The starting design is a 124-residue nanobody set against a CENP-V/GFA domain-containing protein from Agaricomycetes fungi. All three of its binding loops, CDR1 to CDR3, meet the target.

Target sequence: MSCTSTSEIYRGGCYCGRISYAVTGKPILSAYCHCTQCQSIKAAVFSHTIHFPGSSFSWTHNAAMDVYHRKPGQDRYRCANCGTVVACYNTESNEWSVYGGQIERDEAGKIKHWELLKPTAHIFYDTRMLDVLDDLGKWDGYENSSNRIS

Starting nanobody: ELQLVESGGGLVQAGGSLTVSCAASGRTSSISFMGWSRQAPGKERELVAGIFYGRYLNYADSVKGRFTISRDNAKNTLYLQMNSLKPEDTAMYYCAARAFVKSPGGLPDFSMYWGQGTQVTVSG

In silico complex, binder last:
């Protein structure tokens, strides 16, 4: 039997702390998403989205939760107290999305485990609100599953 | 419109093997997920295997080690090789894909698209 402590645990939650979760293992996607849904739902220029398989995710505190059912099979979770959007679950692919800015920070205010969670690409870049001059690939959809723009 | 057509189902003896296929056509750009779900009579639909973001594979515990999912990107075809088949694998097998499709007004369509299904029956 392999060691039970081989994966990092990443903790996150809403602004007020009433909703929190833990995710483990390697992300299946970590990207800066420029799609118009992310921009609108999160009131953001772009969003750091991090995806995990369903077996990797568990709620640690969830008493004050609202769920928005945008489409069949897509559940978006937010805190009923502070309004923070914290996660999205796709029931058809058994996939959780969490957001990098909500991951637990160290005493210097840095996201814990950044080297393991940092994005590898910009996705849905066609609808960007600004050009981003970093070395990450820019894709018109998902990384390695769409056309590369730059 | 993205369309998915399954084939390759049939009757097979317990312990046997079968490959089912799913041909994707139409708007196939930006497929972020392709997978196989199955539904036996009277049971809920169950995700069996999936390919996420072109490279991450995941399998239901009930099929690990027996089933292999793969995709031929040149043909836009998804395969499920099923080995060591058991009677409890009997089900309608549905191909699923999630695609980003540009819509009028610039909003992405992230909907899951489904095929019609192909029947796999394992006797014995």
């Amino acid at each position: 039997m392999s060691c039970t402590s081989t994966s990092e645990i990443y903790r996150g939650g809403c602004y007020c702390g009433r909703i929190s979760y833990a995710v483990t293992g390697k992300p299946i996607l970590s990207a800066y998403c420029h799609c118009t849904q992310c921009q609108s739902i999160k009131a953001a220029v772009f969003s750091h989205t991090i995806h995990f398989p369903g077996s990797s995710f568990s709620w640690t505190h969830n008493a004050a939760m609202d769920v928005y059912h945008r489409k069949p099979g897509q559940d978006r979770y937010r805190c009923a107290n502070c309004g923070t959007v914290v996660a999205c679950y796709n029931t058809e692919s058994n996939e959780w999305s969490v957001y990098g800015g909500q991951i637990e920070r160290d005493e210097a205010g840095k996201i814990k485990h950044w080297e393991l969670l940092k994005p590898t690409a910009h996705i849905f870049y066609d609808t960007r609100m600004l050009d981003v001059l970093d070395d990450l690939g820019k894709w018109d959809g998902y990384e390695n599953s769409s056309n590369r723009i730059s | 419109e993205l369309q998915l057509v399954e084939s390759g189902g049939g009757l097979v003896q317990a312990g046997g093997s079968l490959t089912v296929s799913c041909a994707a056509s139409g708007r196939t750009s930006s497929i972020s997920f392709m997978g196989w779900s199955r539904q036996a009579p009277g049971k809920e639909r169950e995700l069996v295997a999936g390919i996420f973001y072109g490279r991450y594979l995941n399998y239901a515990d009930s099929v690990k080690g027996r089933f292999t999912i793969s995709r031929d990107n040149a043909k836009n075809t998804l395969y499920l090789q099923m080995n060591s088949l058991k009677p409890e694998d009997t089900a309608m097998y549905y191909c699923a894909a999630r695609a980003f499709v540009k819509s009028p007004g610039g909003l992405p369509d992230f909907s899951m698209y489904w095929g019609q299904g192909t029947q796999v029956t394992v006797s014995g």

Residues are numbered sequentially along each chain, not by an antibody scheme. In CDR2, Phe52, Tyr53 and Tyr56 gather around the target's Ile28, while Ser32 of CDR1 rests on target Tyr142. CDR3 lies across the target's Cys35 to Gln37 and Phe124, and its Arg98, Lys102 and Asp109 form salt bridges with target Glu95, Asp126 and Lys71, respectively.

Every structure here, and the effect of every nanobody mutation, is computed rather than measured.

## Position 108

What should we expect proline 108 to phenylalanine to do to binding? Probably nothing, by the prediction. The ring reaches target Phe124 and Thr127, but the binder's Phe110 loses its packing on target Phe124 and Tyr142, so gains and losses may cancel. Proline stays.

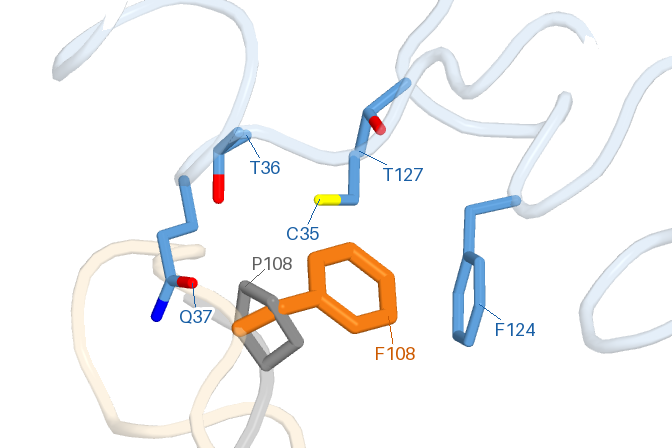
Proline 108 (gray) to phenylalanine (orange), with target Cys35, Thr36, Gln37, Phe124 and Thr127 in blue. Throughout, dashed lines are the polar contacts of just the one model drawn; the text follows the consensus of the predictions, so the two can differ.

## Position 107

Does the leucine 107 to tyrosine mutant retain less affinity than the starting design? No, it is predicted to hold more. Leucine touches only target Thr36. Tyrosine extends along Thr36, Gln37 and Ser40, hydrogen bonding to Ser40 and, through its backbone, to Thr36. A ring with a polar tip seems to suit this polar patch, and the mutant becomes the working design.

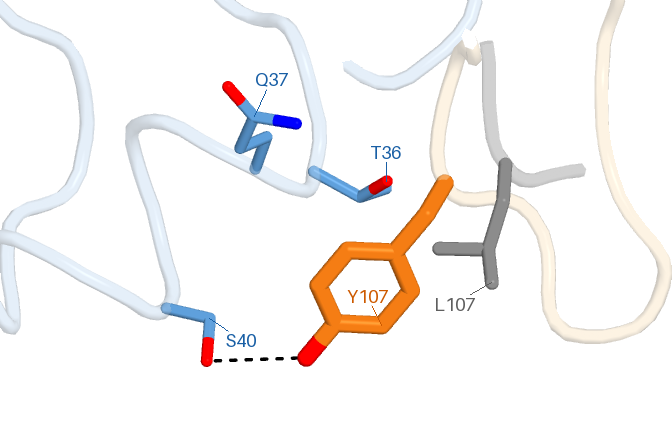
Leucine 107 to tyrosine, with target Thr36, Gln37 and Ser40.

## Position 112

Is methionine 112 to phenylalanine likely to gain or lose affinity? Likely neither, as modelled affinity holds. Methionine lies against target Glu92, and the ring adds Asn90 and Ser93. The broader contact brings no clear benefit, so the working design is unchanged.

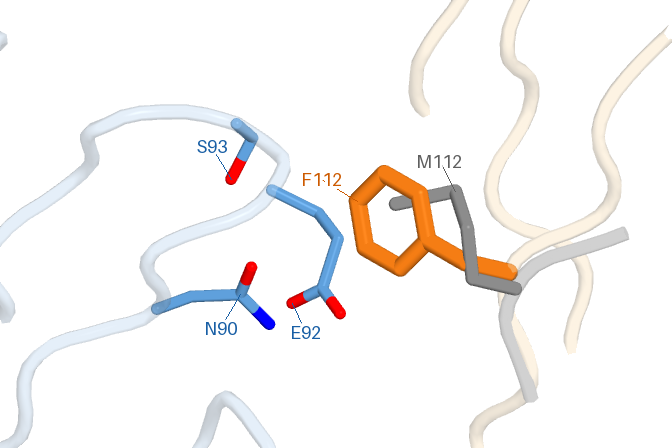
Methionine 112 to phenylalanine, with target Asn90, Glu92 and Ser93.

## Positions 53 and 110

Would a mutant with tyrosine 53 to tryptophan and phenylalanine 110 to methionine outcompete the working design? No, it is predicted to lose badly. Tyr53 normally nestles among target Ile28, Leu29, Glu95 and Tyr142, and Phe110 against Phe124 and Tyr142. Tryptophan may be too bulky, but the mutant cannot be placed reliably, and either mutation could be responsible.

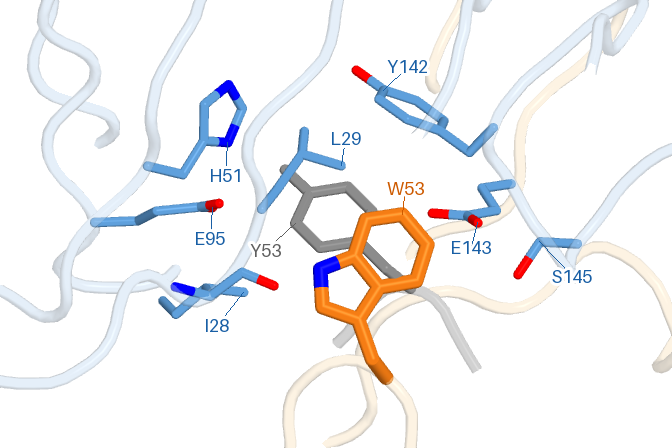
Tyrosine 53 to tryptophan, with target Ile28, Leu29, His51, Glu95 and Tyr142.

## Positions 56 and 112

What's the verdict on tyrosine 56 to valine with methionine 112 to lysine? Unfavorable: much weaker predicted binding. The original residues lean on target Ile28 and Glu92, respectively. Lysine near a glutamate looks attractive on paper, but no dependable arrangement of the complex emerges, leaving no new contacts to explain the drop.

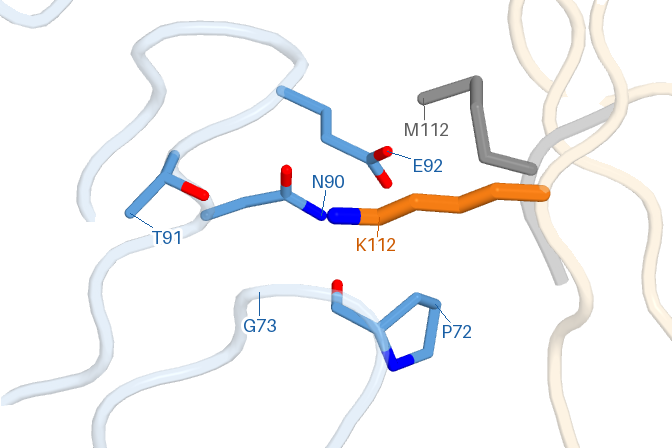
Methionine 112 to lysine, laid onto the earlier design's pose, with target Asn90, Thr91 and Glu92.

## Position 98

What would you expect from arginine 98 to threonine? Probably far weaker binding, according to the computation. Arginine pairs with target Glu95 and hydrogen bonds to Ser93, whereas short, neutral threonine only grazes Asn90. The salt bridge from binder Lys102 to target Asp126 also disappears. This site appears to need arginine's reach and charge.

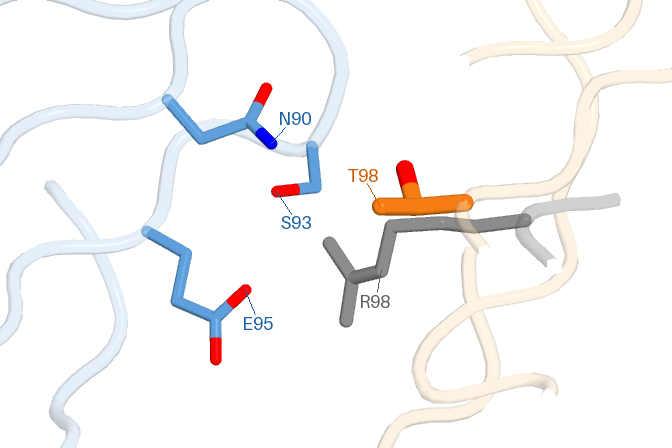
Arginine 98 to threonine, with target Asn90, Ser93 and Glu95.

## Positions 32 and 112

Does combining serine 32 to aspartate with methionine 112 to phenylalanine cost affinity? No, predicted affinity rises, and both mutations join the working design. Position 32 still rests on target Tyr142 and position 112 on Glu92, so the contacts don't explain the gain. Since Phe112 alone makes little difference, Asp32 probably contributes, by itself or in partnership.

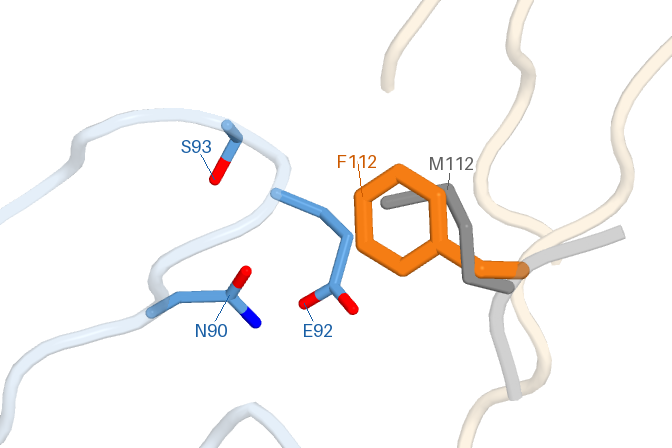
Methionine 112 to phenylalanine, with target Asn90, Glu92 and Ser93.

## Positions 52 and 56

Is affinity likely to rise or fall with phenylalanine 52 to tyrosine and tyrosine 56 to threonine? Neither, as it is expected to hold. Both positions keep touching target Ile28, and each gains a hydrogen bond to the target's backbone, Tyr52 at Ser93 and Thr56 at Ile28. With no net benefit, the pair is left behind.

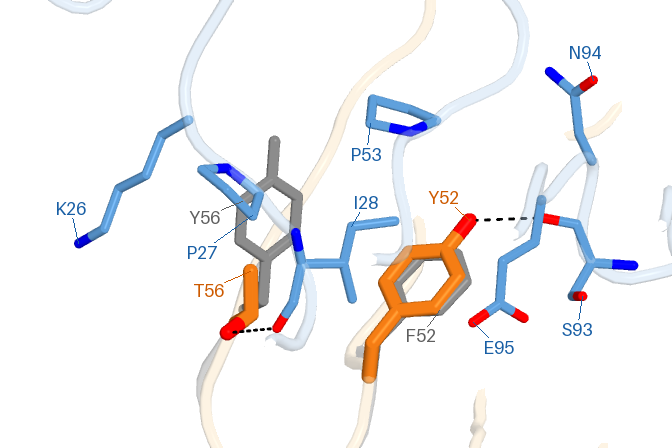
Phenylalanine 52 to tyrosine and tyrosine 56 to threonine, with target Ile28, Ser93 and Glu95.

## Positions 32 and 53

Would aspartate 32 to serine plus tyrosine 53 to methionine beat the working design? No, the prediction has it losing by a wide margin. Ser32 still meets target Tyr142. Met53 does too, but gives up tyrosine's contacts with target Ile28, Leu29, His51 and Glu95. Losing the ring plausibly hurts, though removing Asp32 may share the blame.

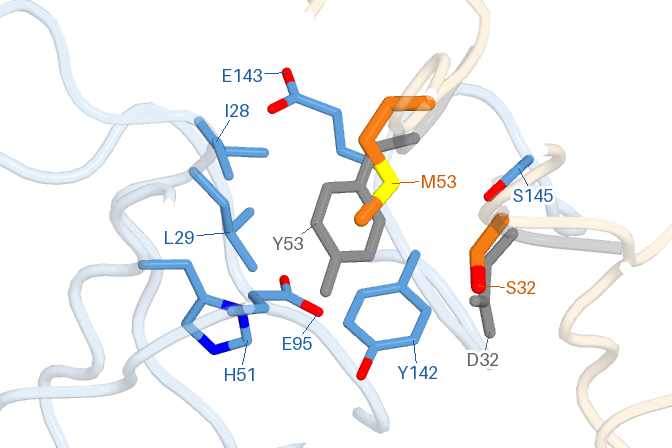
Tyrosine 53 to methionine and aspartate 32 to serine, with target Leu29, His51, Glu95 and Tyr142.

## Positions 30 and 110

What's the verdict on serine 30 to leucine with phenylalanine 110 to leucine? Unfavorable, with weaker modelled binding. Ser30 only brushes target Ser145, while Leu30 settles on Ser146. Leu110 keeps a backbone hydrogen bond to target Lys71 and picks up Tyr142. Binder Asp109 loses a salt bridge it has by now formed with target Arg70, but the cause of the decline is unclear.

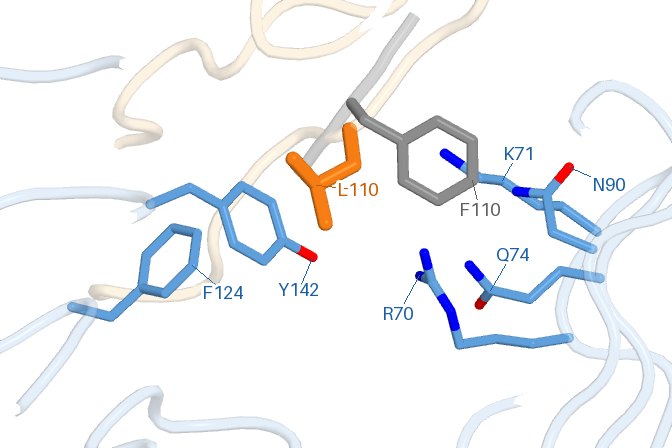
Phenylalanine 110 to leucine, with target Arg70, Lys71, Phe124 and Tyr142.

## Positions 32 and 108

What should aspartate 32 to serine and proline 108 to glutamine do to binding? They are expected to weaken it. Ser32 stays on target Tyr142, while glutamine trades proline's contact with target Phe124 for Cys35 and hydrogen bonds to Thr36. Binder Lys102 also parts from target Asp126. The new bonds apparently fail to cover the losses, which include Asp32.

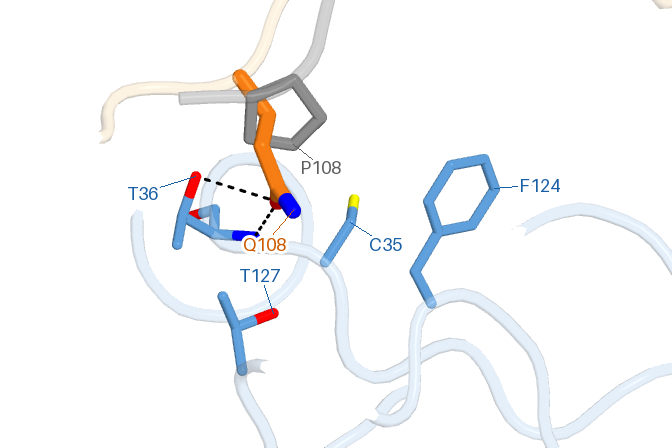
Proline 108 to glutamine, with target Cys35, Thr36, Phe124 and Thr127.

## Position 58

Does the asparagine 58 to phenylalanine mutant retain less affinity than the working design? Yes, it is predicted to retain less. Both side chains touch target Pro53, so the larger, greasier one finds no new partner. The link from binder Asp109 to target Arg70 goes again, though that need not be the cause.

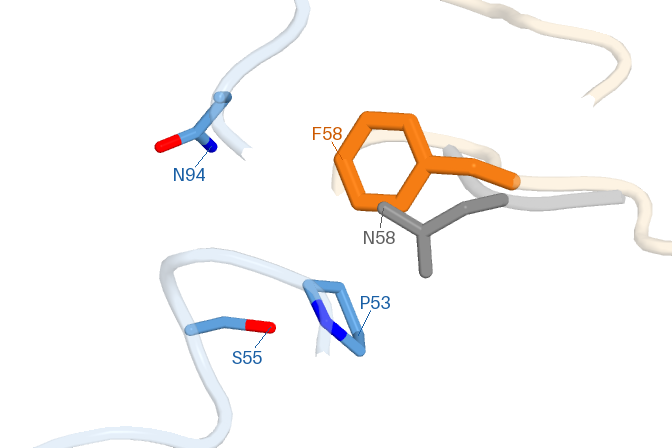
Asparagine 58 to phenylalanine, with target Pro53, Ser55 and Asn94.

## Positions 31 and 109

Is isoleucine 31 to aspartate with aspartate 109 to tyrosine likely to gain or lose affinity? It is predicted to lose a great deal. Ile31 hardly reaches target Ser145, whereas Asp109 pairs with target Arg70 and Lys71. Removing that negative charge is a plausible cause, but the mutant yields no trustworthy complex and the two mutations can't be separated.

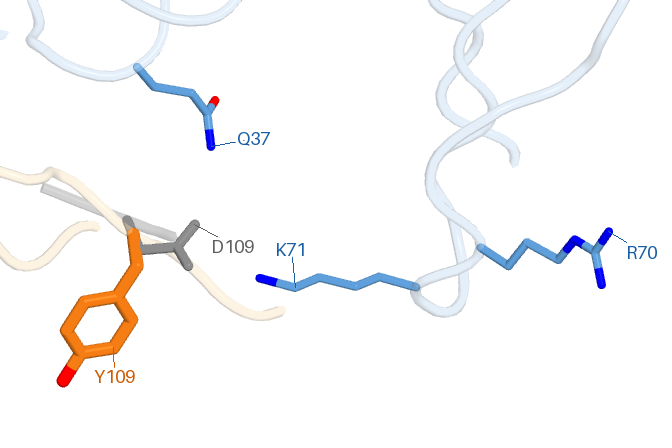
Aspartate 109 to tyrosine, with target Gln37, Arg70 and Lys71.

## Position 56

Would tyrosine 56 to threonine alone outcompete the working design? No, it is expected to lose. Threonine still touches target Ile28 and adds a hydrogen bond to its backbone, but a broad ring may cover that hydrophobic residue better. Because the same mutation is neutral alongside Tyr52, that tyrosine seems to offset the cost.

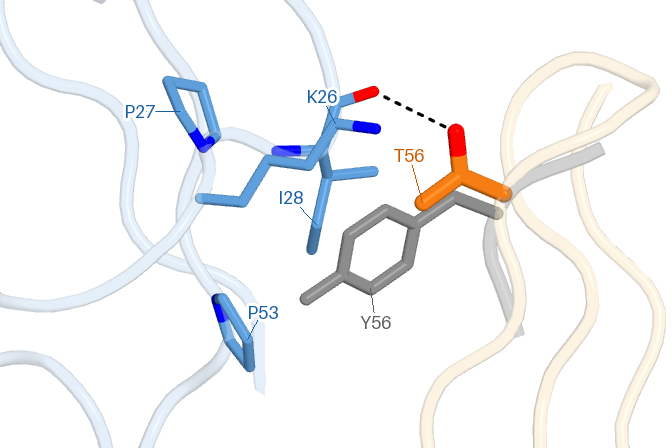
Tyrosine 56 to threonine, with target Lys26, Pro27, Ile28 and Pro53.

## Positions 52 and 108

What's the verdict on phenylalanine 52 to tyrosine with proline 108 to tyrosine? Favorable: stronger predicted binding, and both enter the working design. Tyr52 keeps the old packing and adds a hydrogen bond to the backbone of target Ser93. Where proline meets only target Phe124, Tyr108 also reaches Cys35 and Thr127, and its backbone bonds to Gln37. Either or both may drive the gain, which comes even though binder Asp109 lets go of target Arg70.

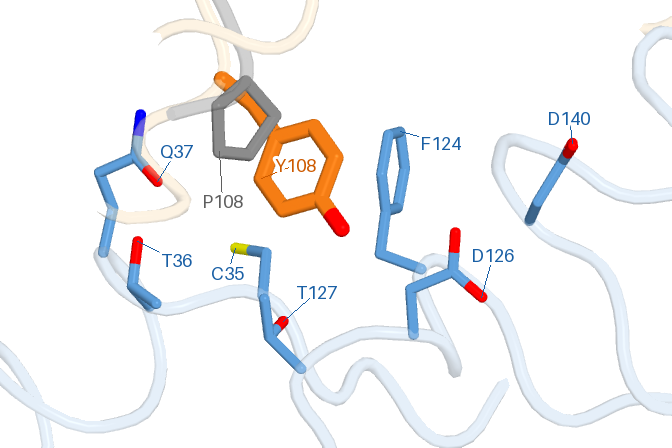
Proline 108 to tyrosine, with target Cys35, Gln37, Phe124 and Thr127.

## Position 103

What would you expect serine 103 to threonine to do? Probably nothing, as computed binding is about level. Neither side chain makes lasting contact with the target, so the extra methyl group presumably has little to act on. Serine stays.

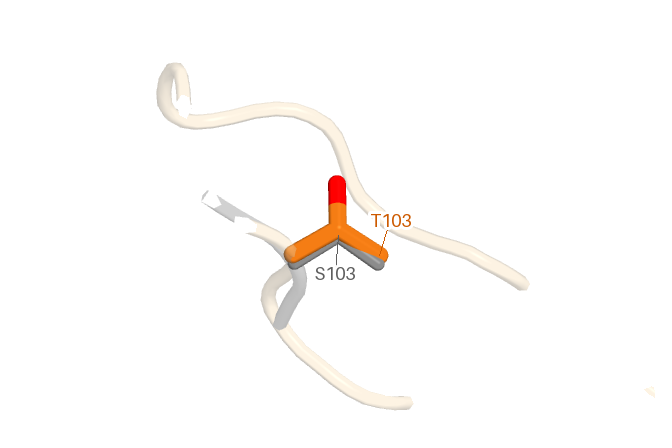
Serine 103 to threonine, with no target residue near enough to draw.

## Positions 33 and 107

Does phenylalanine 33 to serine with tyrosine 107 to tryptophan leave less affinity? Yes, far less in the prediction. Ser33 abandons phenylalanine's contact with target Ser93. Tyr107 by now lies on target Gln37 and hydrogen bonds to Arg70, while tryptophan sits on Thr36 and Ser40 instead. The whole nanobody shifts, and its Leu47 and Tyr52 lose interactions with target Ser93, suggesting that one or both original rings help seat it.

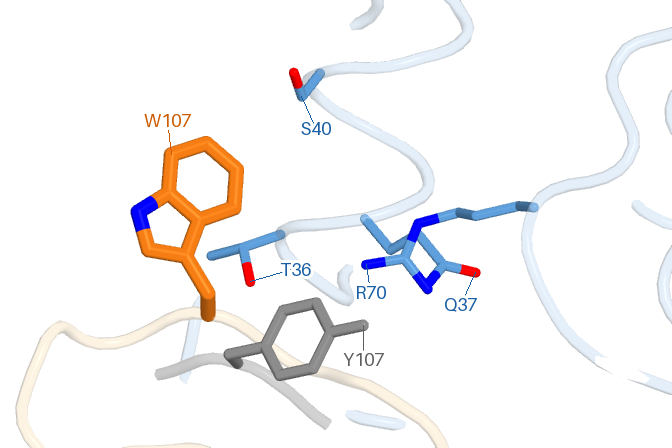
Tyrosine 107 to tryptophan, with target Thr36, Gln37, Ser40 and Arg70.

## Positions 30 and 53

Is serine 30 to threonine with tyrosine 53 to histidine likely to gain or lose affinity? Likely neither, by the prediction. Position 30 still just skims target Ser145. Histidine keeps target Leu29 and Tyr142 but drops Ile28 and the hydrogen bonds to His51 and Glu95, while binder Tyr56 gains target Lys26. A modest ring at 53 may matter more than those bonds. Neither mutation is kept.

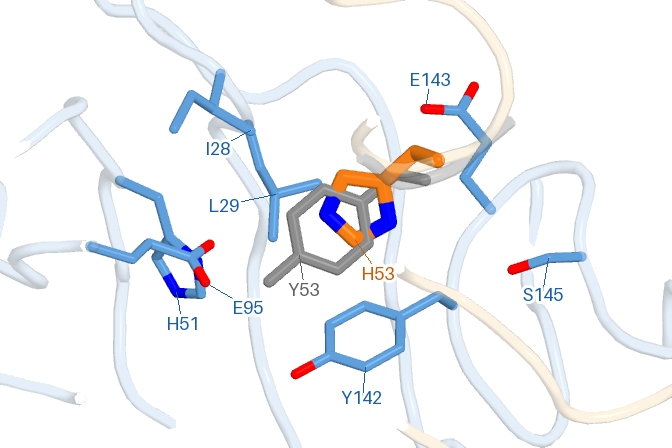
Tyrosine 53 to histidine, with target Ile28, Leu29, His51, Glu95 and Tyr142.

## The resulting design

The best design carries serine 32 to aspartate, phenylalanine 52 to tyrosine, leucine 107 to tyrosine, proline 108 to tyrosine and methionine 112 to phenylalanine. Its predicted binding is far better than the starting design's, and its interface is modelled with confidence.

Final nanobody: ELQLVESGGGLVQAGGSLTVSCAASGRTSSIDFMGWSRQAPGKERELVAGIYYGRYLNYADSVKGRFTISRDNAKNTLYLQMNSLKPEDTAMYYCAARAFVKSPGGYYDFSFYWGQGTQVTVSG

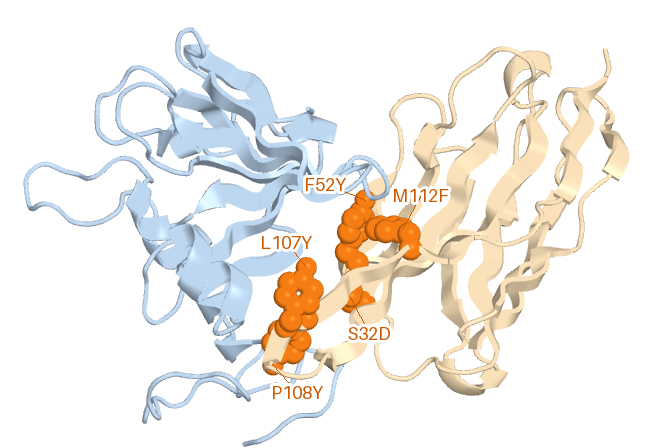
The final complex, with the target pale blue, the binder pale orange and the changed side chains as orange spheres.

What does this target want? The predictions favor aromatic binder residues around its Ile28, Leu29 and Ser93: tyrosine at 52 and 56, and tyrosine or perhaps histidine at 53. They also favor tyrosine at 107, beside target Gln37. Tyrosine at 108, against target Cys35 and Phe124, is supported only together with Tyr52, and aspartate at 32 only together with Phe112.

Among the charges, the clearest case is for keeping binder Arg98 opposite target Glu95. Paired mutations suggest, less firmly, keeping Asp109 by target Lys71, along with the binder's Phe33 and Phe110.

The predictions argue against threonine at 56 or 98 and phenylalanine at 58, and pairs containing tryptophan at 53 or 107, methionine at 53 or lysine at 112 fare very poorly. They favor adding hydrogen bonds while preserving packing, and give no reward for trading away a ring to get one.